Researcher: What surface does the binder cover on this target, a heavy-metal-associated domain-containing protein from Chitinophagaceae?

Target: MLNTYLFLNVRNSDLNNEWNKKLELELKTLPGIDDLMIIEHNENSDAQINMTFDAQIVSLDNLELLLAKNGTTITAINIHFPSAISGVSDAYSAAAINIPTEDKLDDIPGVLGVGVSTSGVIKVELDASLKNKNDTVQKIIQSILNRSRRN

Starting design: SREELEEELRRLEREYNNYRSALEMKMENLRDKEETFERNKPRFRDNPELKQRLEEFLEKIAQKIEQMKKKLKEIEERMEEIKKEMQ

Predicted structure:
């Protein structure tokens, strides 16, 4: 079971407080989603939907359909995987592993960019136009889990 | 047709925002690695391999950032072309 943090940049044709309240209520009813926060857009950034997201329960493709039903389009997808998933326990170990981790994950189709933080958090930017986003998420998770397995 | 151009422009605007978000993440990654480099300076005399690996890593990140900037410029140029066609 893997908890992940999901950061979605979104656009909605009706950008008032009513749309985010309606969407928040619908998202909160979904199993596998916690810590939901909607941050309204400003002059220089799209609105953002942030959550804790269980990739074993929640399909990103189904989430996208729910958002679209509410007039909301995903413009960017950033996923954070805690260091415990990667097996990295400190900042120096994370730095020593970062190059091969970033290189391997960058090769997965649909991944636009990868960063491993000094605390060992793996951050992935996905192609928001990808058709089978959940399949790509599962490939990323399997790649992380295989790297964590020694022997 | 104008409708087809408008659809392509919307697609490009979405793609632009996606790559801009990716670039912002990668620039944050560069800053994080620069901090790692600074924290490890006391160890470089005794561990030149660590220094070399971190320098190579910083160069790889910078190259990726330049690739993302190039992609964003290509998208901007294509959007300009479409806007001219719609005039």
């Amino acid at each position: 079971m893997l908890n992940t943090y999901l950061f979605l940049n979104v656009r909605n044709s009706d950008l008032n407080n009513e749309w985010n309240k309606k969407l928040e209520l619908e998202l909160k009813t979904l199993p596998g989603i916690d810590d939901l926060m909607i941050i309204e857009h400003n002059e220089n950034s799209d609105a953002q939907i942030n959550m804790t997201f269980d990739a074993q329960i929640v399909s990103l493709d189904n989430l996208e359909l729910l958002l679209a039903k509410n007039g909301t389009t995903i413009t960017a997808i950033n996923i954070h995987f805690p260091s415990a998933i990667s097996g990295v326990s400190d900042a120096y170990s994370a730095a020593a592993i970062n190059i091969p981790t970033e290189d391997k994950l960058d090769d997965i189709p649909g991944v636009l960019g990868v960063g491993v933080s000094t605390s060992g958090v793996i951050k992935v930017e996905l192609d928001a136009s990808l058709k089978n986003k959940n399949d790509t998420v599962q490939k990323i998770i399997q790649s992380i889990l295989n790297r964590s397995r020694r022997n | 047709s104008r409708e087809e151009l408008e659809e392509e422009l919307r697609r490009l605007e979405r793609e632009y925002n996606n790559y801009r978000s990716a670039l912002e993440m990668k620039m944050e990654n560069l800053r994080d690695k620069e901090e790692t480099f600074e924290r490890n300076k006391p160890r470089f005399r005794d561990n030149p391999e660590l220094k070399q690996r971190l320098e190579e890593f910083l160069e790889k990140i910078a190259q990726k950032i330049e690739q993302m900037k190039k992609k964003l410029k290509e998208i901007e140029e294509r959007m300009e072309e479409i806007k001219k066609e719609m005039q």

Modeller: The 87-residue minibinder lays its first helix across the target's strands around L112 to V116 and K123 to E125. Its second meets a helix bearing I99, E102, D103 and D106. All structures and effects on binding here are computed, not measured.

Researcher: Binder A22 rests against target E125, and binder E28 forms a salt bridge with target K123. Does A22R/E28A help or hurt?

Modeller: It is predicted to hurt badly, with no reliable docking. Arginine may crowd the strands, and alanine cannot keep the salt bridge, but their effects cannot be separated.

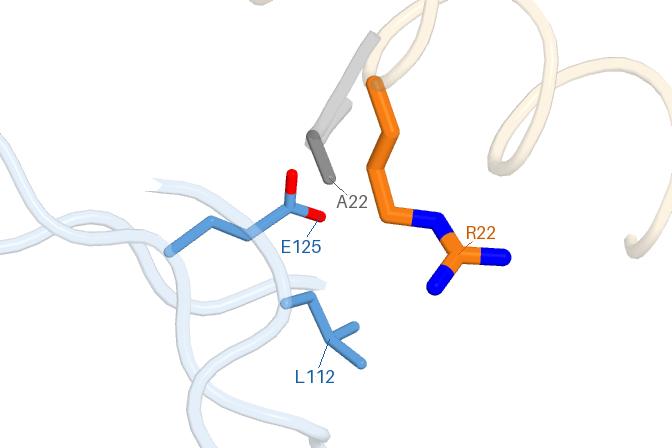
A22R beside target L112 and E125, with the old side chain gray, the new one orange and target residues blue. Here and below, any dashes link polar atoms that lie close in one sampled model; the text goes by what most predictions agree on, which may be fewer bonds.

Researcher: Binder N29 hydrogen-bonds to target E102 and touches G115. Evaluate N29T: better binder, worse or equivalent?

Modeller: Far worse, as modelled. Threonine keeps the G115 contact but loses the hydrogen bond, probably because it is too short.

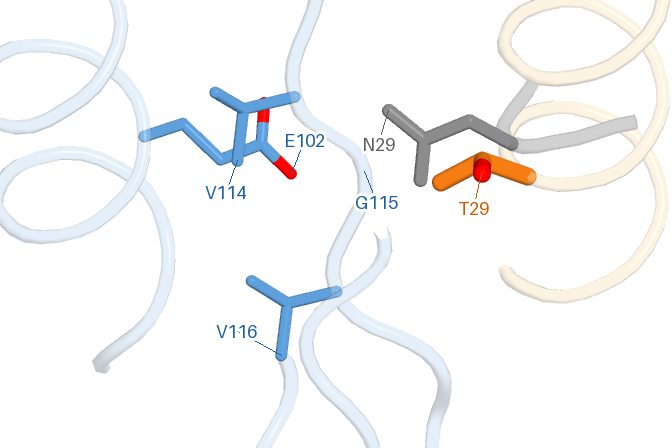
N29T with target E102, V114, G115 and V116.

Researcher: Binder M68, in the second helix, only grazes target L112 and G113. Does M68F leave affinity intact?

Modeller: Predicted affinity actually increases. Phenylalanine settles against L112, plausibly covering that hydrophobic side chain better than flexible methionine. Binder N18 and Y19 leave L112, while R14 and N18 engage target T75. This becomes the best design so far.

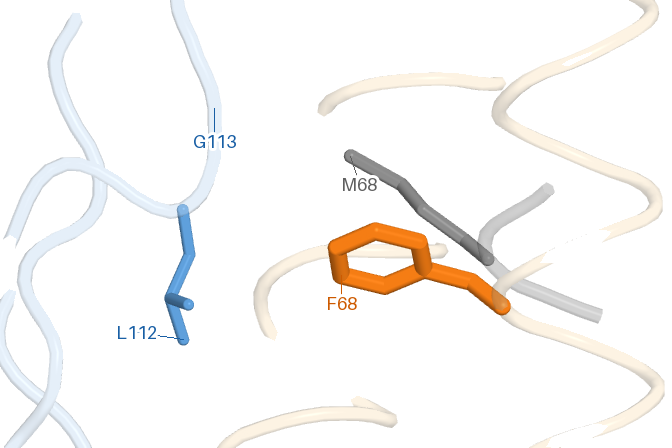
M68F with target L112 and G113.

Researcher: Binder R53 brushes target A95 and I99, and binder K64 pairs with target D106. Does R53H/K64L help?

Modeller: It hurts greatly in the prediction, leaving no trustworthy placement. Removing positive charge beside an acidic helix is a plausible cause, though neither edit is isolated.

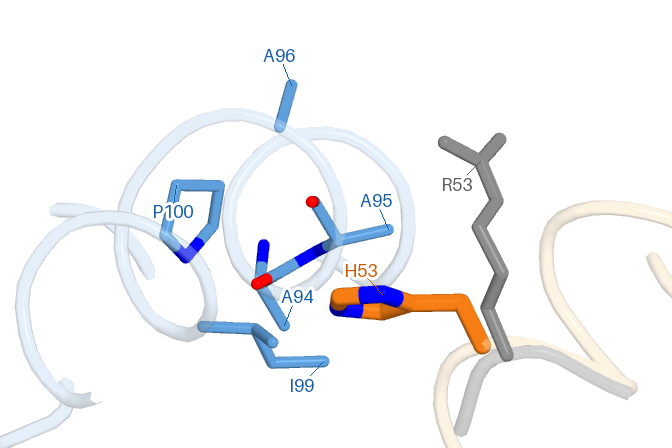
R53H, laid onto the earlier design's pose, near target A95, I99 and P100.

Researcher: Binder R14 pairs with target E64, touches T73 and T75, and hydrogen-bonds to the I74 and A128 backbones. Binder N18 bonds to the T75, L126 and A128 backbones. How does R14E/N18R compare?

Modeller: It is a worse predicted binder. E14 pairs with target R11 and R18 with target D127, but the backbone bonds disappear. The new charge pairs apparently cannot replace that network.

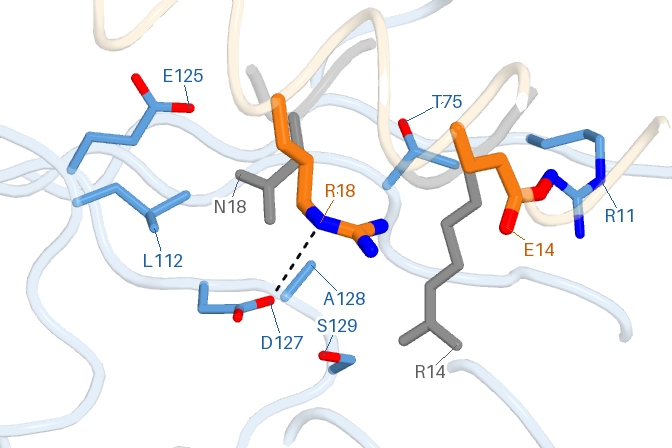
R14E/N18R with target R11, T75, D127 and A128.

Researcher: Does affinity survive R14A alone, at that same position between target E64, T73 and A128?

Modeller: No, predicted affinity drops. Alanine only skims target R11 and T75, suggesting that arginine's reach and polar tip are useful here.

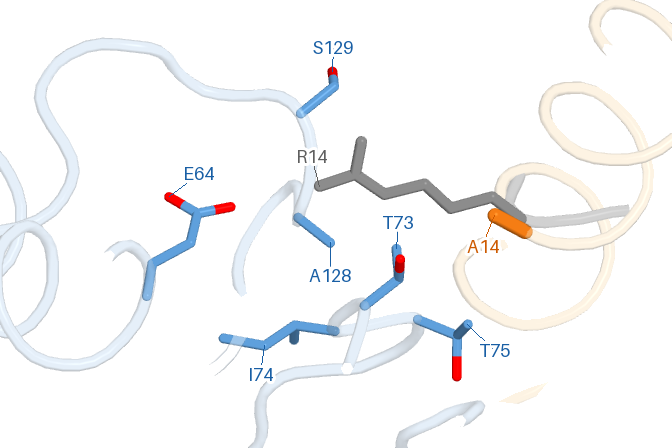
R14A with target E64, T73, I74, T75 and A128.

Researcher: With F68 present, binder N29 still meets target E102 and G115. Does N29T help or hurt here?

Modeller: It hurts the computed binding. Threonine bonds to the target's V114 backbone and again misses E102. Its shorter, branched shape seems a poorer fit in both settings.

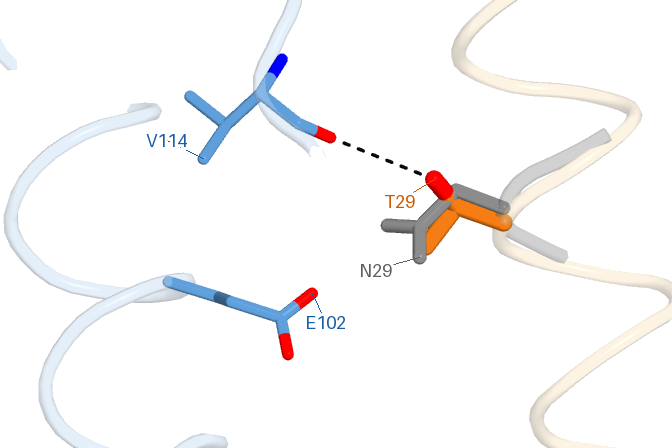
N29T, with the old binder laid onto the new pose, beside target E102 and V114.

Researcher: Binder M25 lies across target G113, V114 and K123 to E125. Is M25F better, worse or equivalent?

Modeller: Worse, by prediction. The ring adds target N78 and G115, but binder A22 loses target E125 and binder E28 loses K123. The rigid ring may be awkward to fit among its present neighbours.

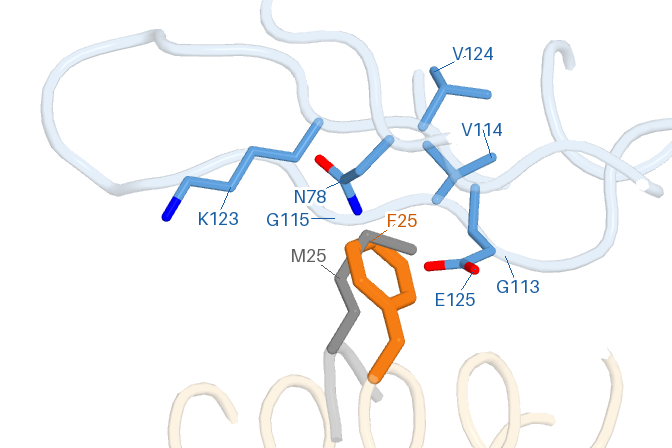
M25F with target N78, G113 to G115 and K123 to E125.

Researcher: Binder E13 makes a salt bridge with target R11. Does E13F preserve affinity?

Modeller: Yes, predicted affinity is about the same. The ring leans against R11, so the charge pair appears dispensable. The edit is not carried forward.

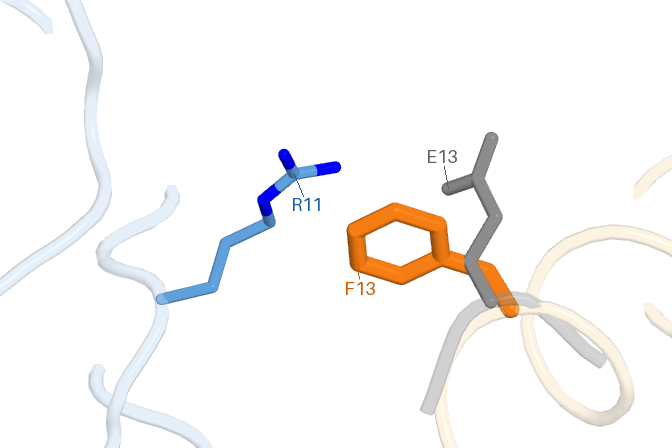
E13F beside target R11.

Researcher: Binder N40 touches target A91 and hydrogen-bonds to its backbone. Does N40F help or hurt?

Modeller: Neither, in the model. Phenylalanine contacts target A91 and Y92, perhaps an even trade for the hydrogen bond. N40 stays.

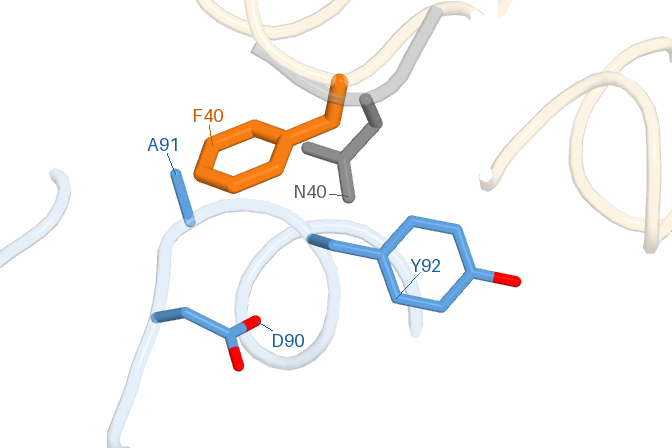
N40F with target D90, A91 and Y92.

Researcher: Binder R14 has its network around target E64 and T73, and binder A22 now sits against target L112 and E125. Evaluate R14K/A22K.

Modeller: A far worse predicted binder, with no dependable docking. Lysine at 14 keeps the charge but has fewer hydrogen-bond donors, and at 22 it may be too large. Either could be responsible.

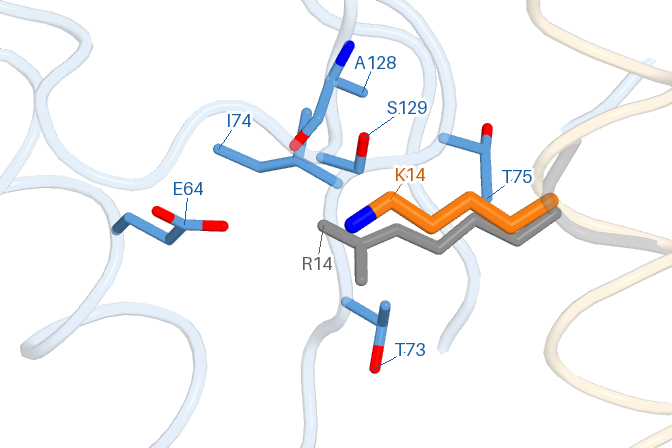
R14K, laid onto the earlier design's pose, with target E64, T73, T75 and A128.

Researcher: At those same two positions, does R14W/A22R leave affinity intact?

Modeller: No, expected affinity falls steeply, and the binder's placement is again uncertain. Tryptophan cannot form the salt bridge to target E64, and position 22 is enlarged once more, so blame remains ambiguous.

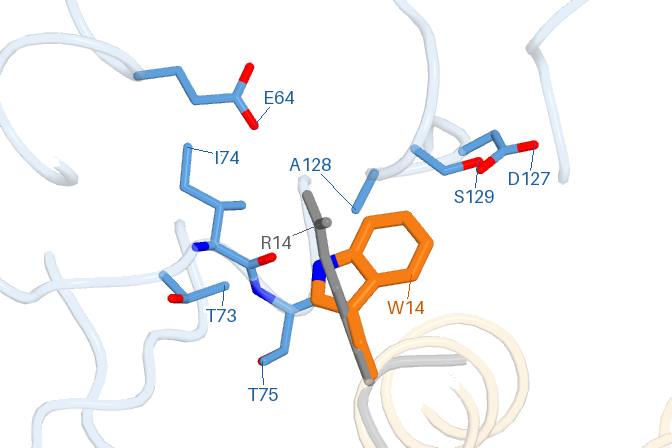
R14W, laid onto the earlier design's pose, with target E64, T73, T75 and A128.

Researcher: Binder E13 and E28 pair with target R11 and K123, respectively. Does E13D/E28I help or hurt?

Modeller: Neither, as computed, and it is not kept. Aspartate retains R11, while isoleucine makes no lasting target contact, so the K123 bridge looks expendable. Binder R14 also loses its salt bridge and backbone bonds, which cautions against treating those as essential.

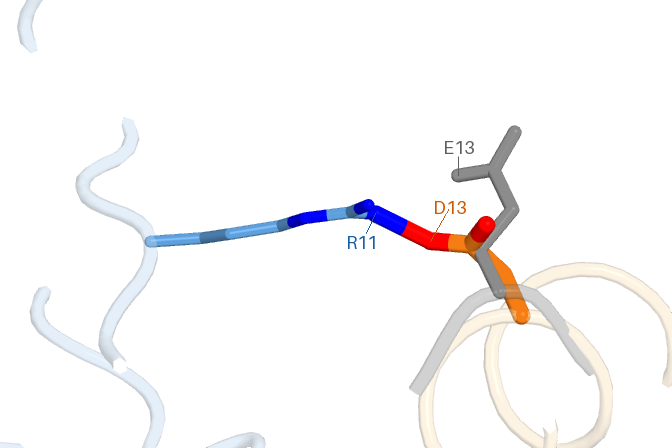
E13D beside target R11.

Researcher: Binder A22 touches target L112 and E125, and binder N40 meets target A91. Is A22I/N40F better, worse or equivalent?

Modeller: Far worse in the prediction. I22 keeps the same partners and F40 adds target Y92, but the binder shifts, bringing its R14 near the like charge of target R11. Since N40F alone is neutral, isoleucine is the likely cause, perhaps wedging the helix out of position.

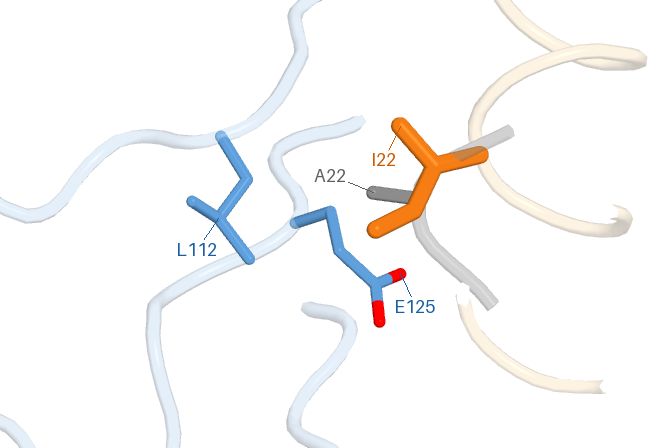
A22I with target L112 and E125.

Researcher: Binder F57 lies against target I99 and E102, while binder L58 has no stable target contact. Does F57R/L58I preserve affinity?

Modeller: Predicted affinity actually rises. R57 keeps those contacts and forms salt bridges with target E102, D103 and D106. Binder L50 and L54 gain contact with target A95 and I99, and I58 stays off the target. Charge matching is the likeliest explanation, though the edits are not separated. Both join F68 in the best design so far.

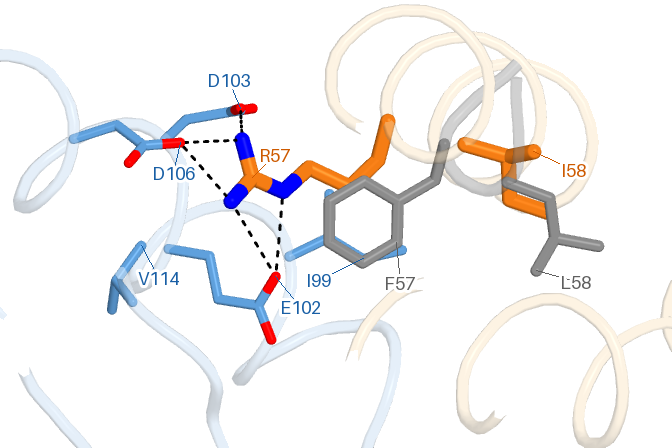
F57R/L58I with target I99, E102, D103, D106 and V114.

Researcher: In that design, binder E13 still pairs with target R11, and binder M25 spans target G113, V114 and K123 to E125. Does E13Q/M25F help or hurt?

Modeller: It is predicted to hurt. Glutamine lets go of R11, F25 misses V124, and binder N18 loses its bond to the target's L126 backbone. Position 13 has been tolerant, so suspicion falls on the ring.

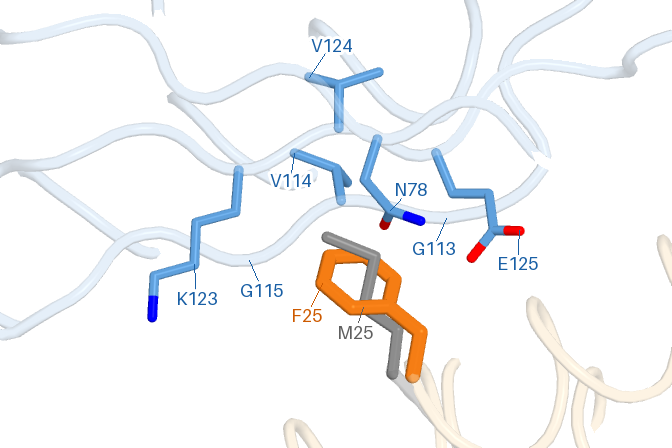
M25F with target N78, G113 to G115 and K123 to E125.

Researcher: Then evaluate M25F alone, replacing that same methionine over the strands.

Modeller: A worse binder, as modelled. The same V124 and L126 contacts go, so E13Q is not needed for the decline. Phenylalanine again seems to sit poorly in these surroundings.

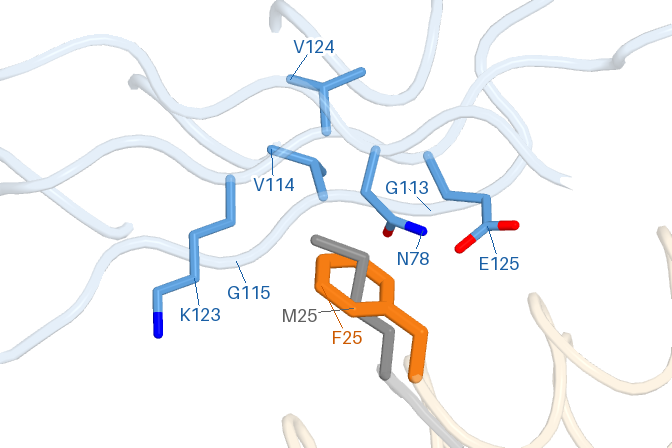
M25F alone, with target G113, V114 and K123 to E125.

Researcher: Next to M25, binder K26 hydrogen-bonds to the target's L112 backbone. Does M25F/K26N leave affinity intact?

Modeller: Predicted affinity actually increases. N26 keeps that backbone bond, while F25 retains target V124 and reaches N78. Binder N18 gains a bond to target D127, although binder N29 loses E102. Since M25F alone is unfavorable, K26N makes the difference here, perhaps because a shorter neighbour lets the ring settle. The contacts do not establish that, and K26N is untested alone. Both edits are kept.

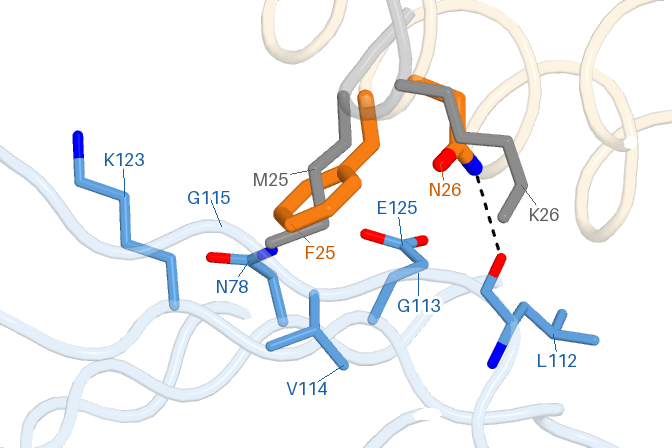
M25F/K26N with target N78, L112 to G115, K123 and E125.

Researcher: Which design is best overall?

Modeller: The one carrying M25F/K26N/F57R/L58I/M68F. It is predicted to bind far better than the start, with a confidently modelled interface.

Final design: SREELEEELRRLEREYNNYRSALEFNMENLRDKEETFERNKPRFRDNPELKQRLEERIEKIAQKIEQFKKKLKEIEERMEEIKKEMQ

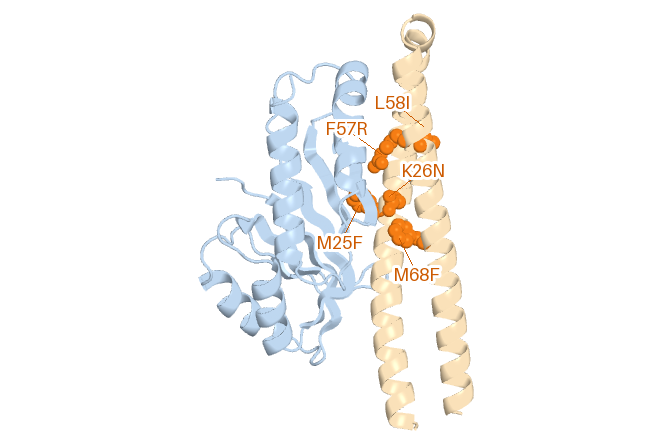
The final complex, with the target pale blue, the binder pale orange and side chains that differ from the start as orange spheres.

Researcher: What does this target want from a binder?

Modeller: Along the strands, the predictions favor phenylalanine at binder 68 against target L112, a small alanine at 22, and arginine at 14 near target T73, with N18 hydrogen-bonding nearby. They prefer asparagine to threonine at 29. At 25 they favor methionine beside K26, or phenylalanine when paired with N26.

Facing the target's acidic E102, D103 and D106, they favor positive side chains, as in binder R57, introduced with I58, and the retained K33, K60 and K64. Binder L50 and L54 cover the nonpolar stretch around target A95 and I99.

Binder positions 13, 28 and 40 appear tolerant. The predictions argue against shrinking R14, removing positive charge opposite the acidic helix, or enlarging A22, though the last two lessons rest on paired edits.